# Designing a minibinder against an arginine repressor

The target surface considered here is a set of β-strands with helices beside them, offering a mixture of nonpolar side chains, charged groups and backbone. It belongs to an arginine repressor from Acidobacteriota, and the sequence may represent just one domain.

Target: MNLDEAILSHLSRRPITEQADLLALLKTEGYDLTLSTLSRHFKKLNVRKEDGRYQRMRPAAVPTHPFTLQKVPPILIVVKTTPGFAQPMALALDQAALPSLAGTIAGDDTIFLAPREAALLDRLEQEVRGRLAMGL

Starting binder, 88 residues: MSRRERRRAIRRILRLFEELRRAALRAARESGDPEEAQKLFQAVTRARQAFLDSARESERGDDDDVVVSNRLRFGDNKPSIHFRMRLN

Co-folded model of the target and the binder:
């Protein structure tokens, strides 16, 4: 059984509330690892503490939020998405520090994005599509 | 950012808002939905005014606000609108 399978097996069989406890269990089974190595595996496996215990959070079936994108020359991109998600999506786009982005206006299901100048509209579209494809 | 640079950035963003307003109106007219057109036009118009108000009220902050943002409300049961604009 490889290390990742052993980690997930323990997490499925019992509530593990501290990484050190899991480390100790793995060491009794002959795995030789450090706490930092275990933490790195948790990140790879998308394991987080939820409801007081470590468990695998499926990335799931999570689509990136479904969206449509329309350019409206010379300076507007309109993104439509799931109601309730426009504002967090717009915040994430702004925080991504996209070089061509001047700013956003976001309601419930609609985001307007403006480039720093009209000549950057196509580049901004590429940046936004690229960022949204990476997931939010 | 000097006060002169800040004023210049604010003027550029106000021109950007005017271009956004025109583009939103065109997009809404192309959709064929007059209520959508009104919502888009109102959103940009109100965001522009809120941006101007926020930029004028800001004291000379220590980091000279590189982002101007606000939350706009359109009524008790209507979703709010947030805007964020970078000055640099």
């Amino acid at each position: 059984m490889n290390l990742d399978e052993a980690i997930l097996s323990h997490l499925s069989r019992r509530p593990i509330t501290e990484q050190a406890d899991l480390l100790a269990l793995l060491k009794t089974e002959g795995y030789d690892l450090t706490l930092s190595t275990l933490s790195r595996h948790f990140k790879k496996l998308n394991v987080r503490k939820e409801d007081g215990r470590y468990q695998r959070m499926r990335p799931a079936a999570v689509p990136t939020h479904p969206f449509t994108l329309q350019k409206v020359p010379p300076i507007l991109i309109v993104v439509k998405t799931t109601p309730g998600f426009a504002q967090p999506m717009a915040l994430a786009l702004d925080q991504a520090a996209l070089p061509s982005l001047a700013g956003t206006i976001a309601g419930d299901d609609t985001i307007f994005l403006a480039p720093r100048e009209a000549a950057l509209l196509d580049r901004l579209e590429q940046e936004v599509r690229g960022r949204l494809a990476m997931g939010l | 950012m000097s006060r002169r640079e800040r004023r210049r950035a604010i003027r550029r963003i106000l021109r950007l808002f005017e271009e956004l307003r025109r583009a939103a109106l065109r997009a809404a007219r192309e959709s064929g939905d007059p209520e959508e057109a009104q919502k888009l036009f109102q959103a940009v118009t109100r965001a522009r005014q809120a941006f101007l108000d926020s930029a004028r009220e800001s004291e000379r902050g220590d980091d000279d606000d590189v982002v101007v943002s606000n939350r706009l409300r359109f009524g008790d049961n209507k979703p709010s609108i947030h805007f964020r604009m970078r000055l640099n």

All structures and outcomes below were predicted by a model, and real binding may differ. Each design introduced substitutions into the working design, meaning the best binder found up to that point. The starting binder had no reliably predicted position on the target.

## The binder's helices and the target's strands

Design 1 combined L20V and A27T in the first helix with F83N in the second strand, and it ranked worse. The model could place neither this binder nor its parent with confidence, so contacts offered no explanation.

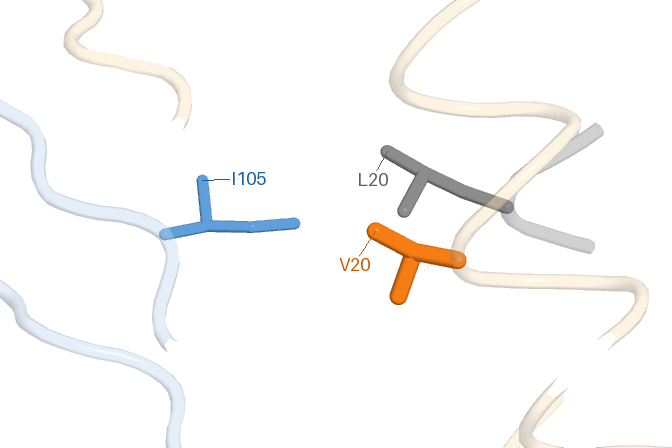
L20V near target Ile105, with the old binder overlaid on the new pose; close-ups show old side chains in gray, new ones in orange and target residues in blue. Here and below, any dashes link polar atoms that lie close in one sampled model; the discussion ignores those that don't recur across predictions.

Design 2, A43L in the second helix, was predicted to stabilize the complex. A well-defined pose emerged, with the new leucine against target Ile105 and Phe112. Its longer side chain probably reached a hydrophobic patch that alanine could not. This became the working design.

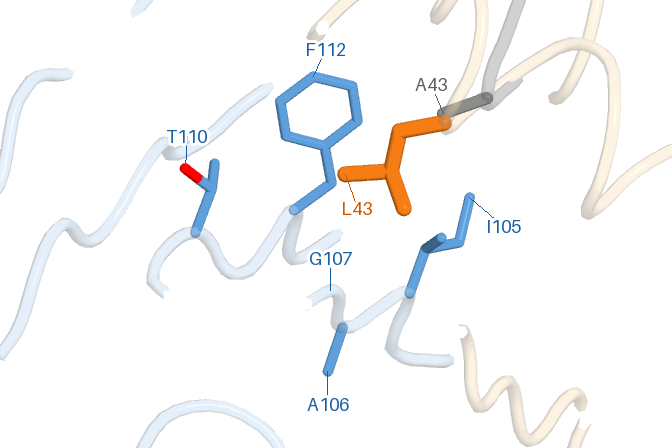
A43L with target Ile105, Thr110 and Phe112.

Design 3 carried L16M, E19Y and L20Q in the first helix and was less likely to bind, by the model. The original residues had together covered target Ile75, Leu76 and Ala114. With all three replaced, the pose became uncertain, and no single substitution could be blamed.

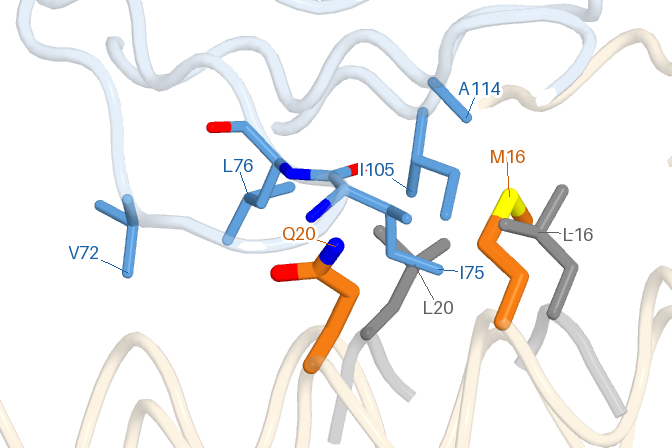
L20Q and L16M with target Ile75, Leu76 and Ala114.

With L16V alone, design 4 ranked worse. Binder Leu16 had rested on target Ala114, whereas the valine variant could not be placed reliably. Valine's shorter reach and weaker preference for helices may both have mattered.

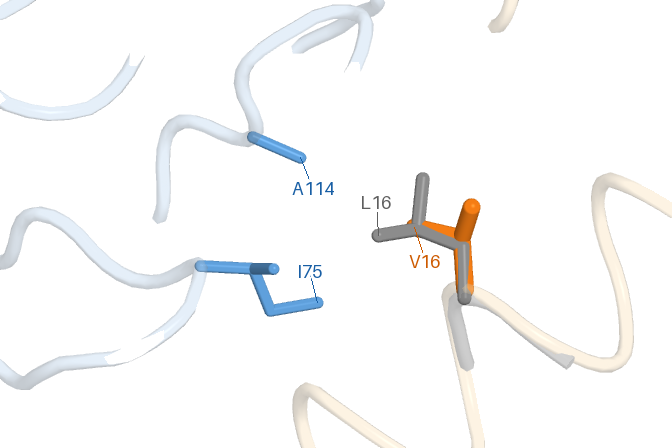
L16V with target Ile75 and Ala114.

L20E, in design 5, was predicted to destabilize the complex greatly. Binder Leu20 had lain against target Ile75, Leu76 and Ala114, and with glutamate no dependable pose remained. The likely cause was the cost of burying a charge among nonpolar groups.

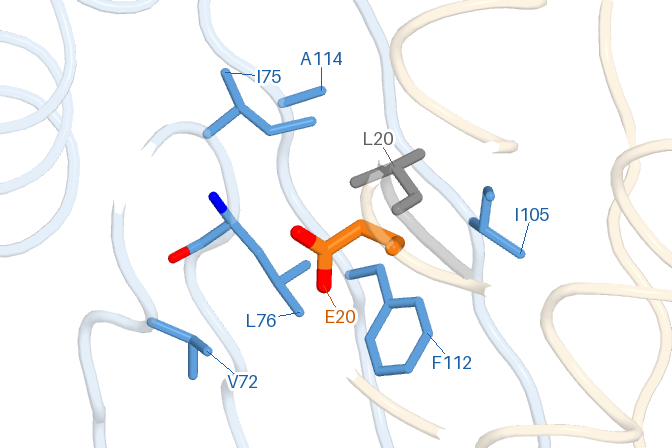
L20E, overlaid on the earlier pose, with target Ile75, Leu76 and Ala114.

Design 6 paired L20M with A27L and ranked better. Binder Met20 kept target Leu76 but exchanged Ile75 and Ala114 for Ile105 and Phe112, while binder Leu27 added target Val78 to alanine's contact with Val72. Elsewhere, binder His82 gained a hydrogen bond to target Asp94, and binder Leu43 left target Phe112. Broader hydrophobic coverage may have helped, and both substitutions entered the working design.

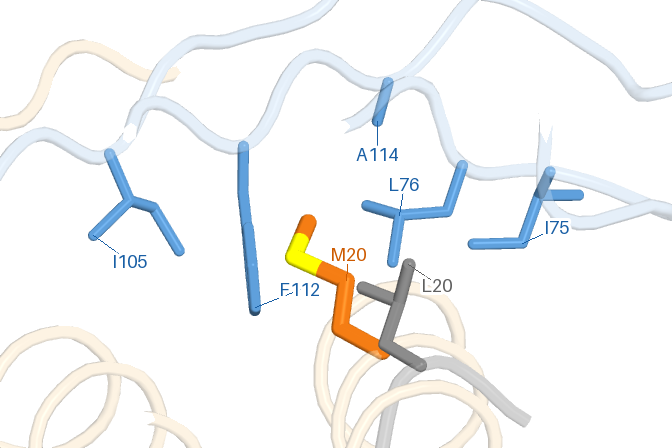
L20M with target Leu76, Ile105 and Phe112.

## The binder's second strand and first helix

Design 7, M85V in the second strand, was less likely to bind, by the model. Methionine had lain across target Gly103 and Ile105, but valine only grazed Ala102 and Gly103, apparently too short to replace that packing.

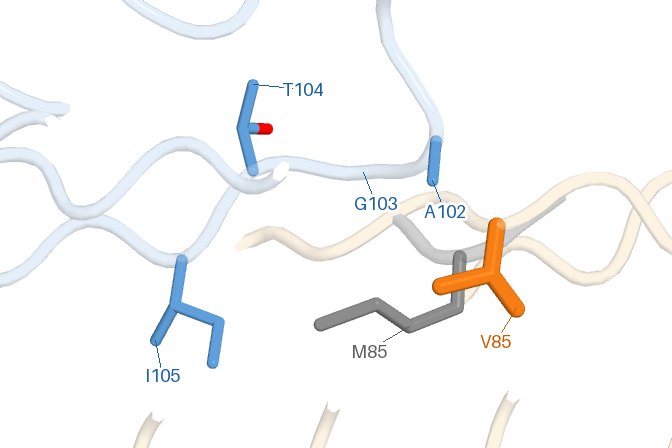
M85V with target Ala102, Gly103 and Ile105.

R84H left design 8 ranked about level with the working design. Like arginine, histidine packed against target Asp94 and formed a backbone hydrogen bond with target Thr104, an interaction that needs no particular side chain. An added hydrogen bond to Asp94 brought no clear benefit, and the substitution was set aside.

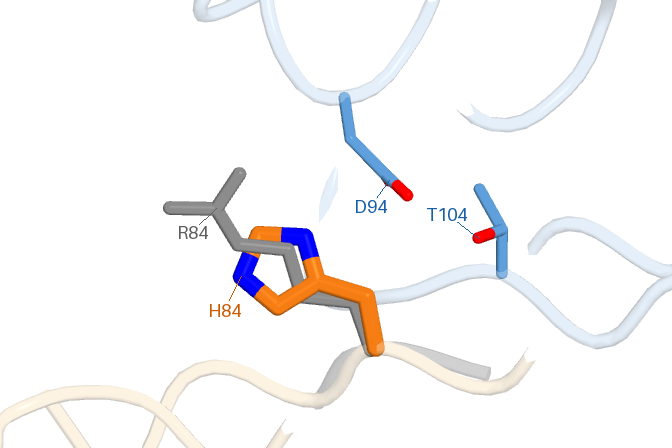
R84H with target Asp94 and Thr104.

Design 9, with L16N and F17P, ranked far worse. Binder Leu16 and Phe17 had contacted target Ile75 and Ile105, respectively, and the variant had no trustworthy pose. Asparagine is polar and proline disrupts helices, so either could have been responsible.

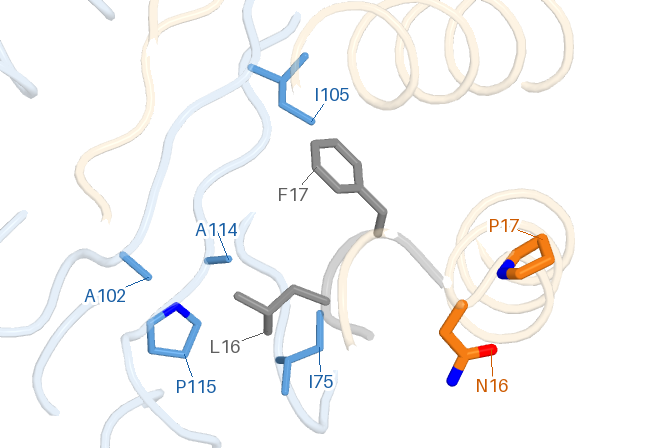
L16N and F17P, overlaid on the earlier pose, with target Ile75 and Ile105.

In design 10, M20V made little difference to predicted stability. Valine retained target Leu76 and Phe112 but lost Ile105, while binder Leu43 regained target Phe112. The position seemed to accept nonpolar side chains of several sizes. Methionine stayed in the working design.

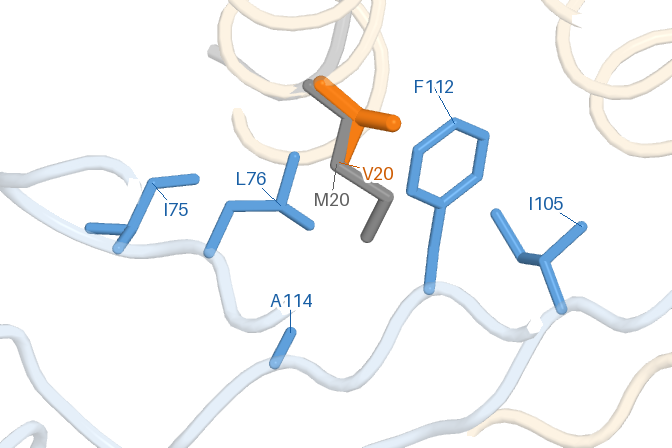
M20V with target Leu76, Ile105 and Phe112.

H82R made design 11 more likely to bind, by the model. Arginine preserved histidine's packing on target Gln87 and its backbone hydrogen bond with Ala106. It also reached target Leu91 and replaced the hydrogen bond to Asp94 with a salt bridge, a plausible source of the gain. The working design now carried Arg82.

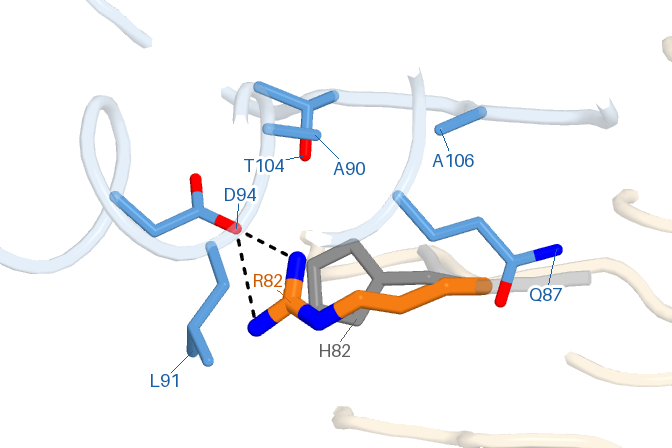
H82R with target Gln87, Leu91, Asp94 and Ala106.

Design 12 combined R26Y and R84G and was predicted to destabilize the complex severely. Binder Arg26 had hydrogen-bonded to the backbone of target Pro73, and binder Arg84 to the backbones of target Asp94 and Thr104. Neither replacement held a lasting contact, and binder Ser80 lost its hydrogen bonds to target Gln87. Glycine may have loosened the strand, although its effect was not isolated.

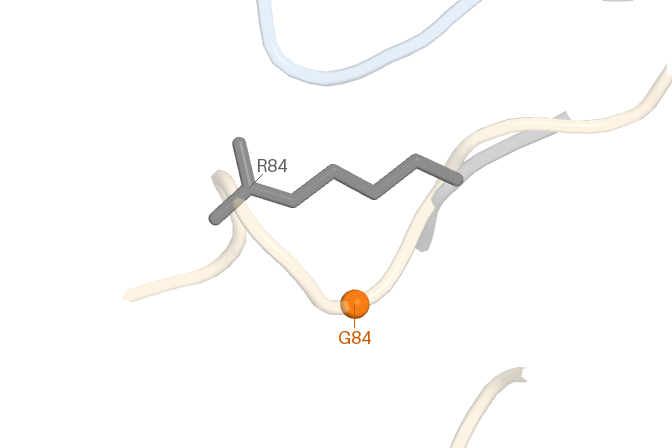
R84G, with the old binder overlaid on the new pose and no target residue near enough to draw.

R26H and F83N together ranked far worse in design 13. They replaced the arginine bonded to target Pro73 and the phenylalanine resting on target Ile105, and the model could no longer place the binder confidently. Either loss might have contributed.

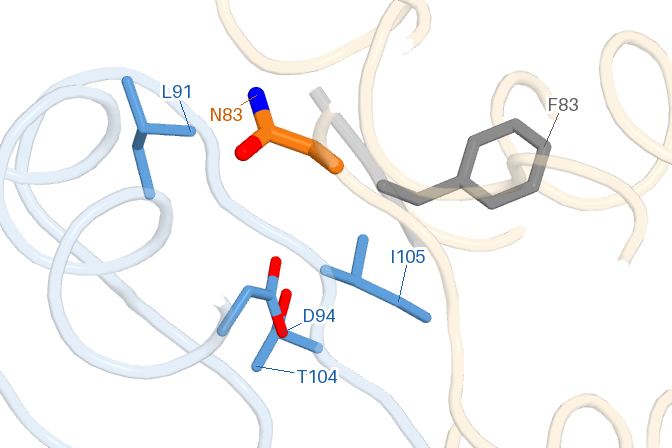
F83N, overlaid on the earlier pose, with target Thr104 and Ile105.

Design 14 joined A23S to R84H and was predicted to stabilize the complex. Binder Ser23 kept alanine's contact with target Leu76 but lost Val72. Binder His84 gave up arginine's bonds to target Asp94 and Thr104 and only brushed Ala102. These reduced contacts did not explain the improvement. Both substitutions passed into the working design.

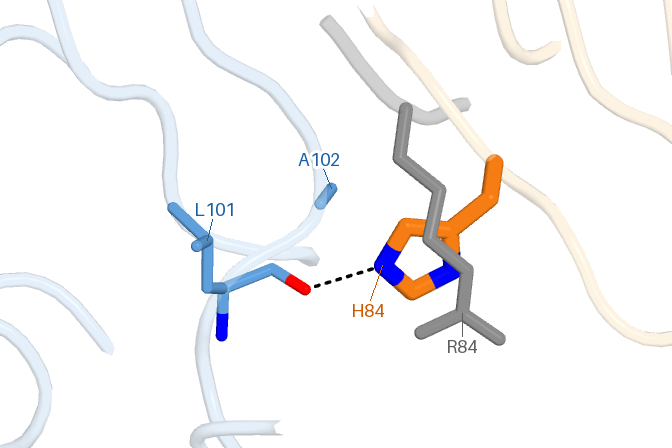
R84H, with the old binder overlaid on the new pose, beside target Leu101 and Ala102.

## Across the strand, helices and loop

Design 15, carrying L16R and R82E, was much less likely to bind, by the model. Binder Arg16 traded leucine's packing on target Ala114 for a hydrogen bond to the backbone of target Arg116. Binder Arg82 had by now only skimmed target Asp94 and Thr104; glutamate instead formed a salt bridge with target Arg48 and contacted Gln87 and Ala106. The new polar bonds may not have repaid the loss of nonpolar packing.

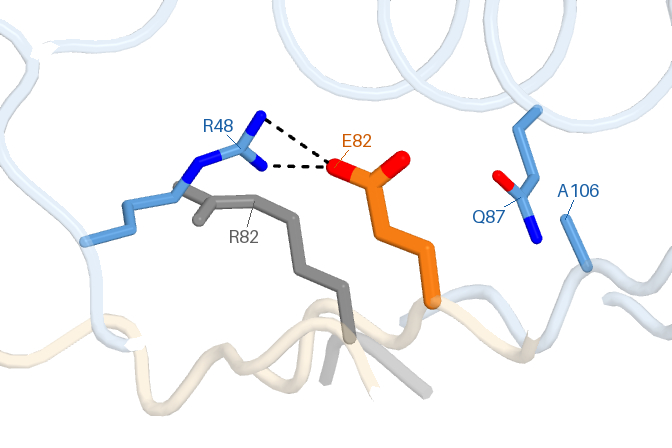
R82E, with the old binder overlaid on the new pose, beside target Arg48, Gln87 and Ala106.

Design 16 introduced L27F, L40Y and F83Y and ranked worse. Binder Phe27 extended from target Val72 to Gln70 and Val78, and binder Tyr40 kept target Phe112 while adding Thr110 and a hydrogen bond to Lys80. Binder Tyr83, however, touched target Ile105 only lightly, where phenylalanine had packed against it. That loss may have outweighed the gains.

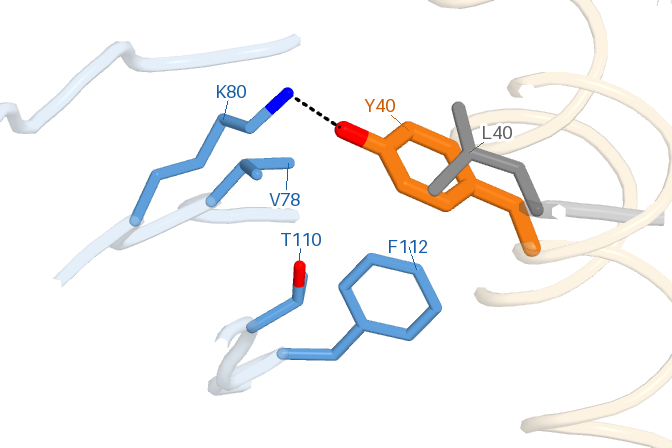
L40Y, with the old binder overlaid on the new pose, beside target Lys80, Thr110 and Phe112.

With I81V and F83V, design 17 was about as likely to bind as the working design, by the model. Binder Val81 grazed target Gln87, Ile105 and Ala106, where isoleucine had made no stable contact. Binder Val83 lost target Ile105 and only brushed Thr104, while binder Leu16 gained target Ile75. These shifts may have balanced out, and neither substitution was kept.

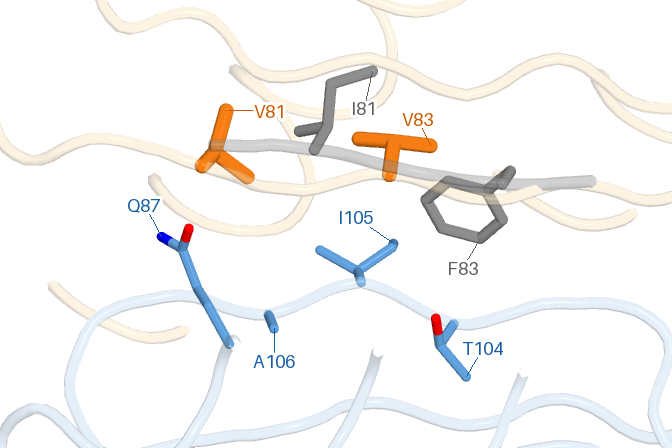
I81V and F83V, with the old binder overlaid on the new pose, beside target Gln87, Thr104 and Ile105.

L16M, R82W and F83W, in design 18, were predicted to destabilize the complex sharply. Binder Met16 added target Ile75 to Ala114, and binder Trp83 remained on target Ile105. Binder Trp82 went beyond arginine's light contacts, packing against target Gln87, Ala90, Leu91 and Ala106 and hydrogen-bonding to Asp94. This fuller set of contacts left the decline unexplained.

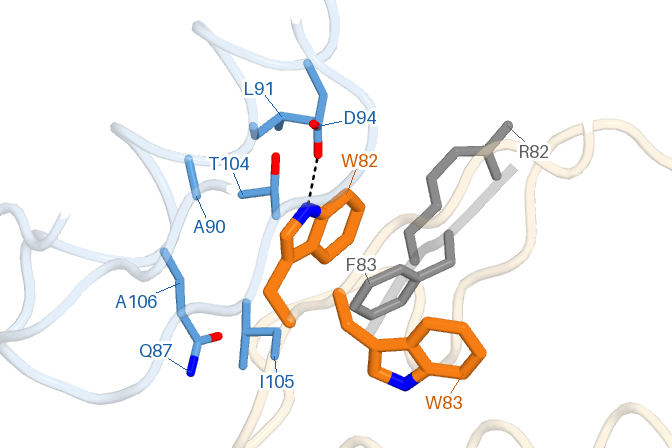
R82W and F83W, with the old binder overlaid on the new pose, beside target Leu91, Asp94 and Ile105.

Design 19 combined M20V, R71M and R82N and ranked better. Binder Val20 kept only target Ile75, releasing Leu76 and Ile105. In a binder loop, Met71 packed against target Lys43, where arginine had found no steady partner and might have been repelled. Binder Asn82 turned arginine's glancing contacts into a hydrogen bond to target Asp94 and a backbone hydrogen bond with Thr104, and binder His84 settled onto target Ala102. The credit could not be divided, and all three substitutions were retained.

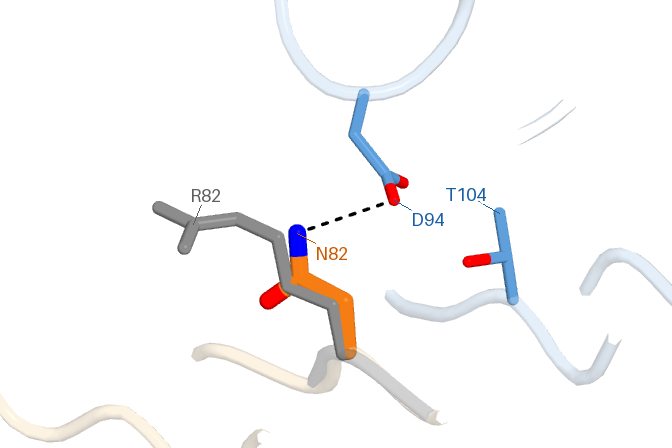
R82N, with the old binder overlaid on the new pose, beside target Asp94 and Thr104.

## The interface as a whole

Design 19 was the best overall. It ranked far better than the starting binder and had a confidently predicted interface, carrying L20V, A23S, A27L, A43L, R71M, H82N and R84H.

Final binder: MSRRERRRAIRRILRLFEEVRRSALRLARESGDPEEAQKLFQLVTRARQAFLDSARESERGDDDDVVVSNMLRFGDNKPSINFHMRLN

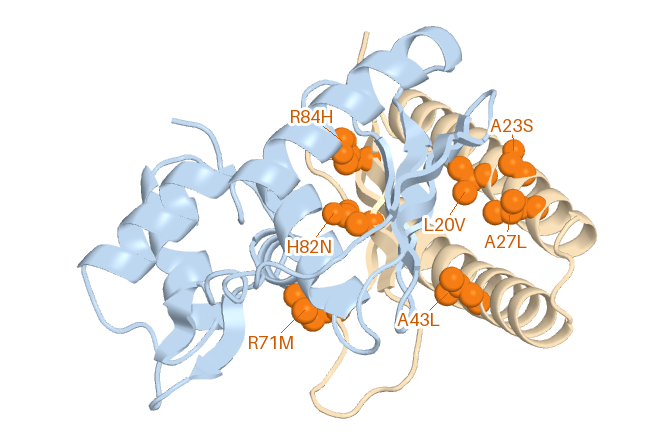
The final complex, with the target in pale blue, the binder in pale orange and side chains that differ from the start as orange spheres.

The predictions favored nonpolar coverage of the target's strands. Leucine at binder position 43, against target Ile105, Thr110 and Phe112, was the clearest example, supported by binder Phe17, Leu40 and Phe83. Along the first helix, the model favored leucine at 16 over target Ala114 and a nonpolar side chain at 20 beside target Ile75, with Leu27 covering target Val72. At binder position 85, methionine was preferred to valine.

The predictions also favored strand pairing, with binder Ser80, Asn82 and His84 bonded through their backbones to target Ala106, Thr104 and Ala102. A hydrogen-bond donor at binder position 82 suited target Asp94, although the tryptophan design showed that this was no guarantee. Salt bridges from binder Glu36, Lys39 and Asp65 to target Lys80, Asp109 and Lys44 completed the modelled interface but were never tested directly.

The model most clearly disfavored a negative charge at binder position 20 and shortening to valine at 16 or 85. Proline in the first helix, glycine in the pairing strand and added aromatic bulk appeared only in combinations, but those designs also ranked worse, even when they made more contacts.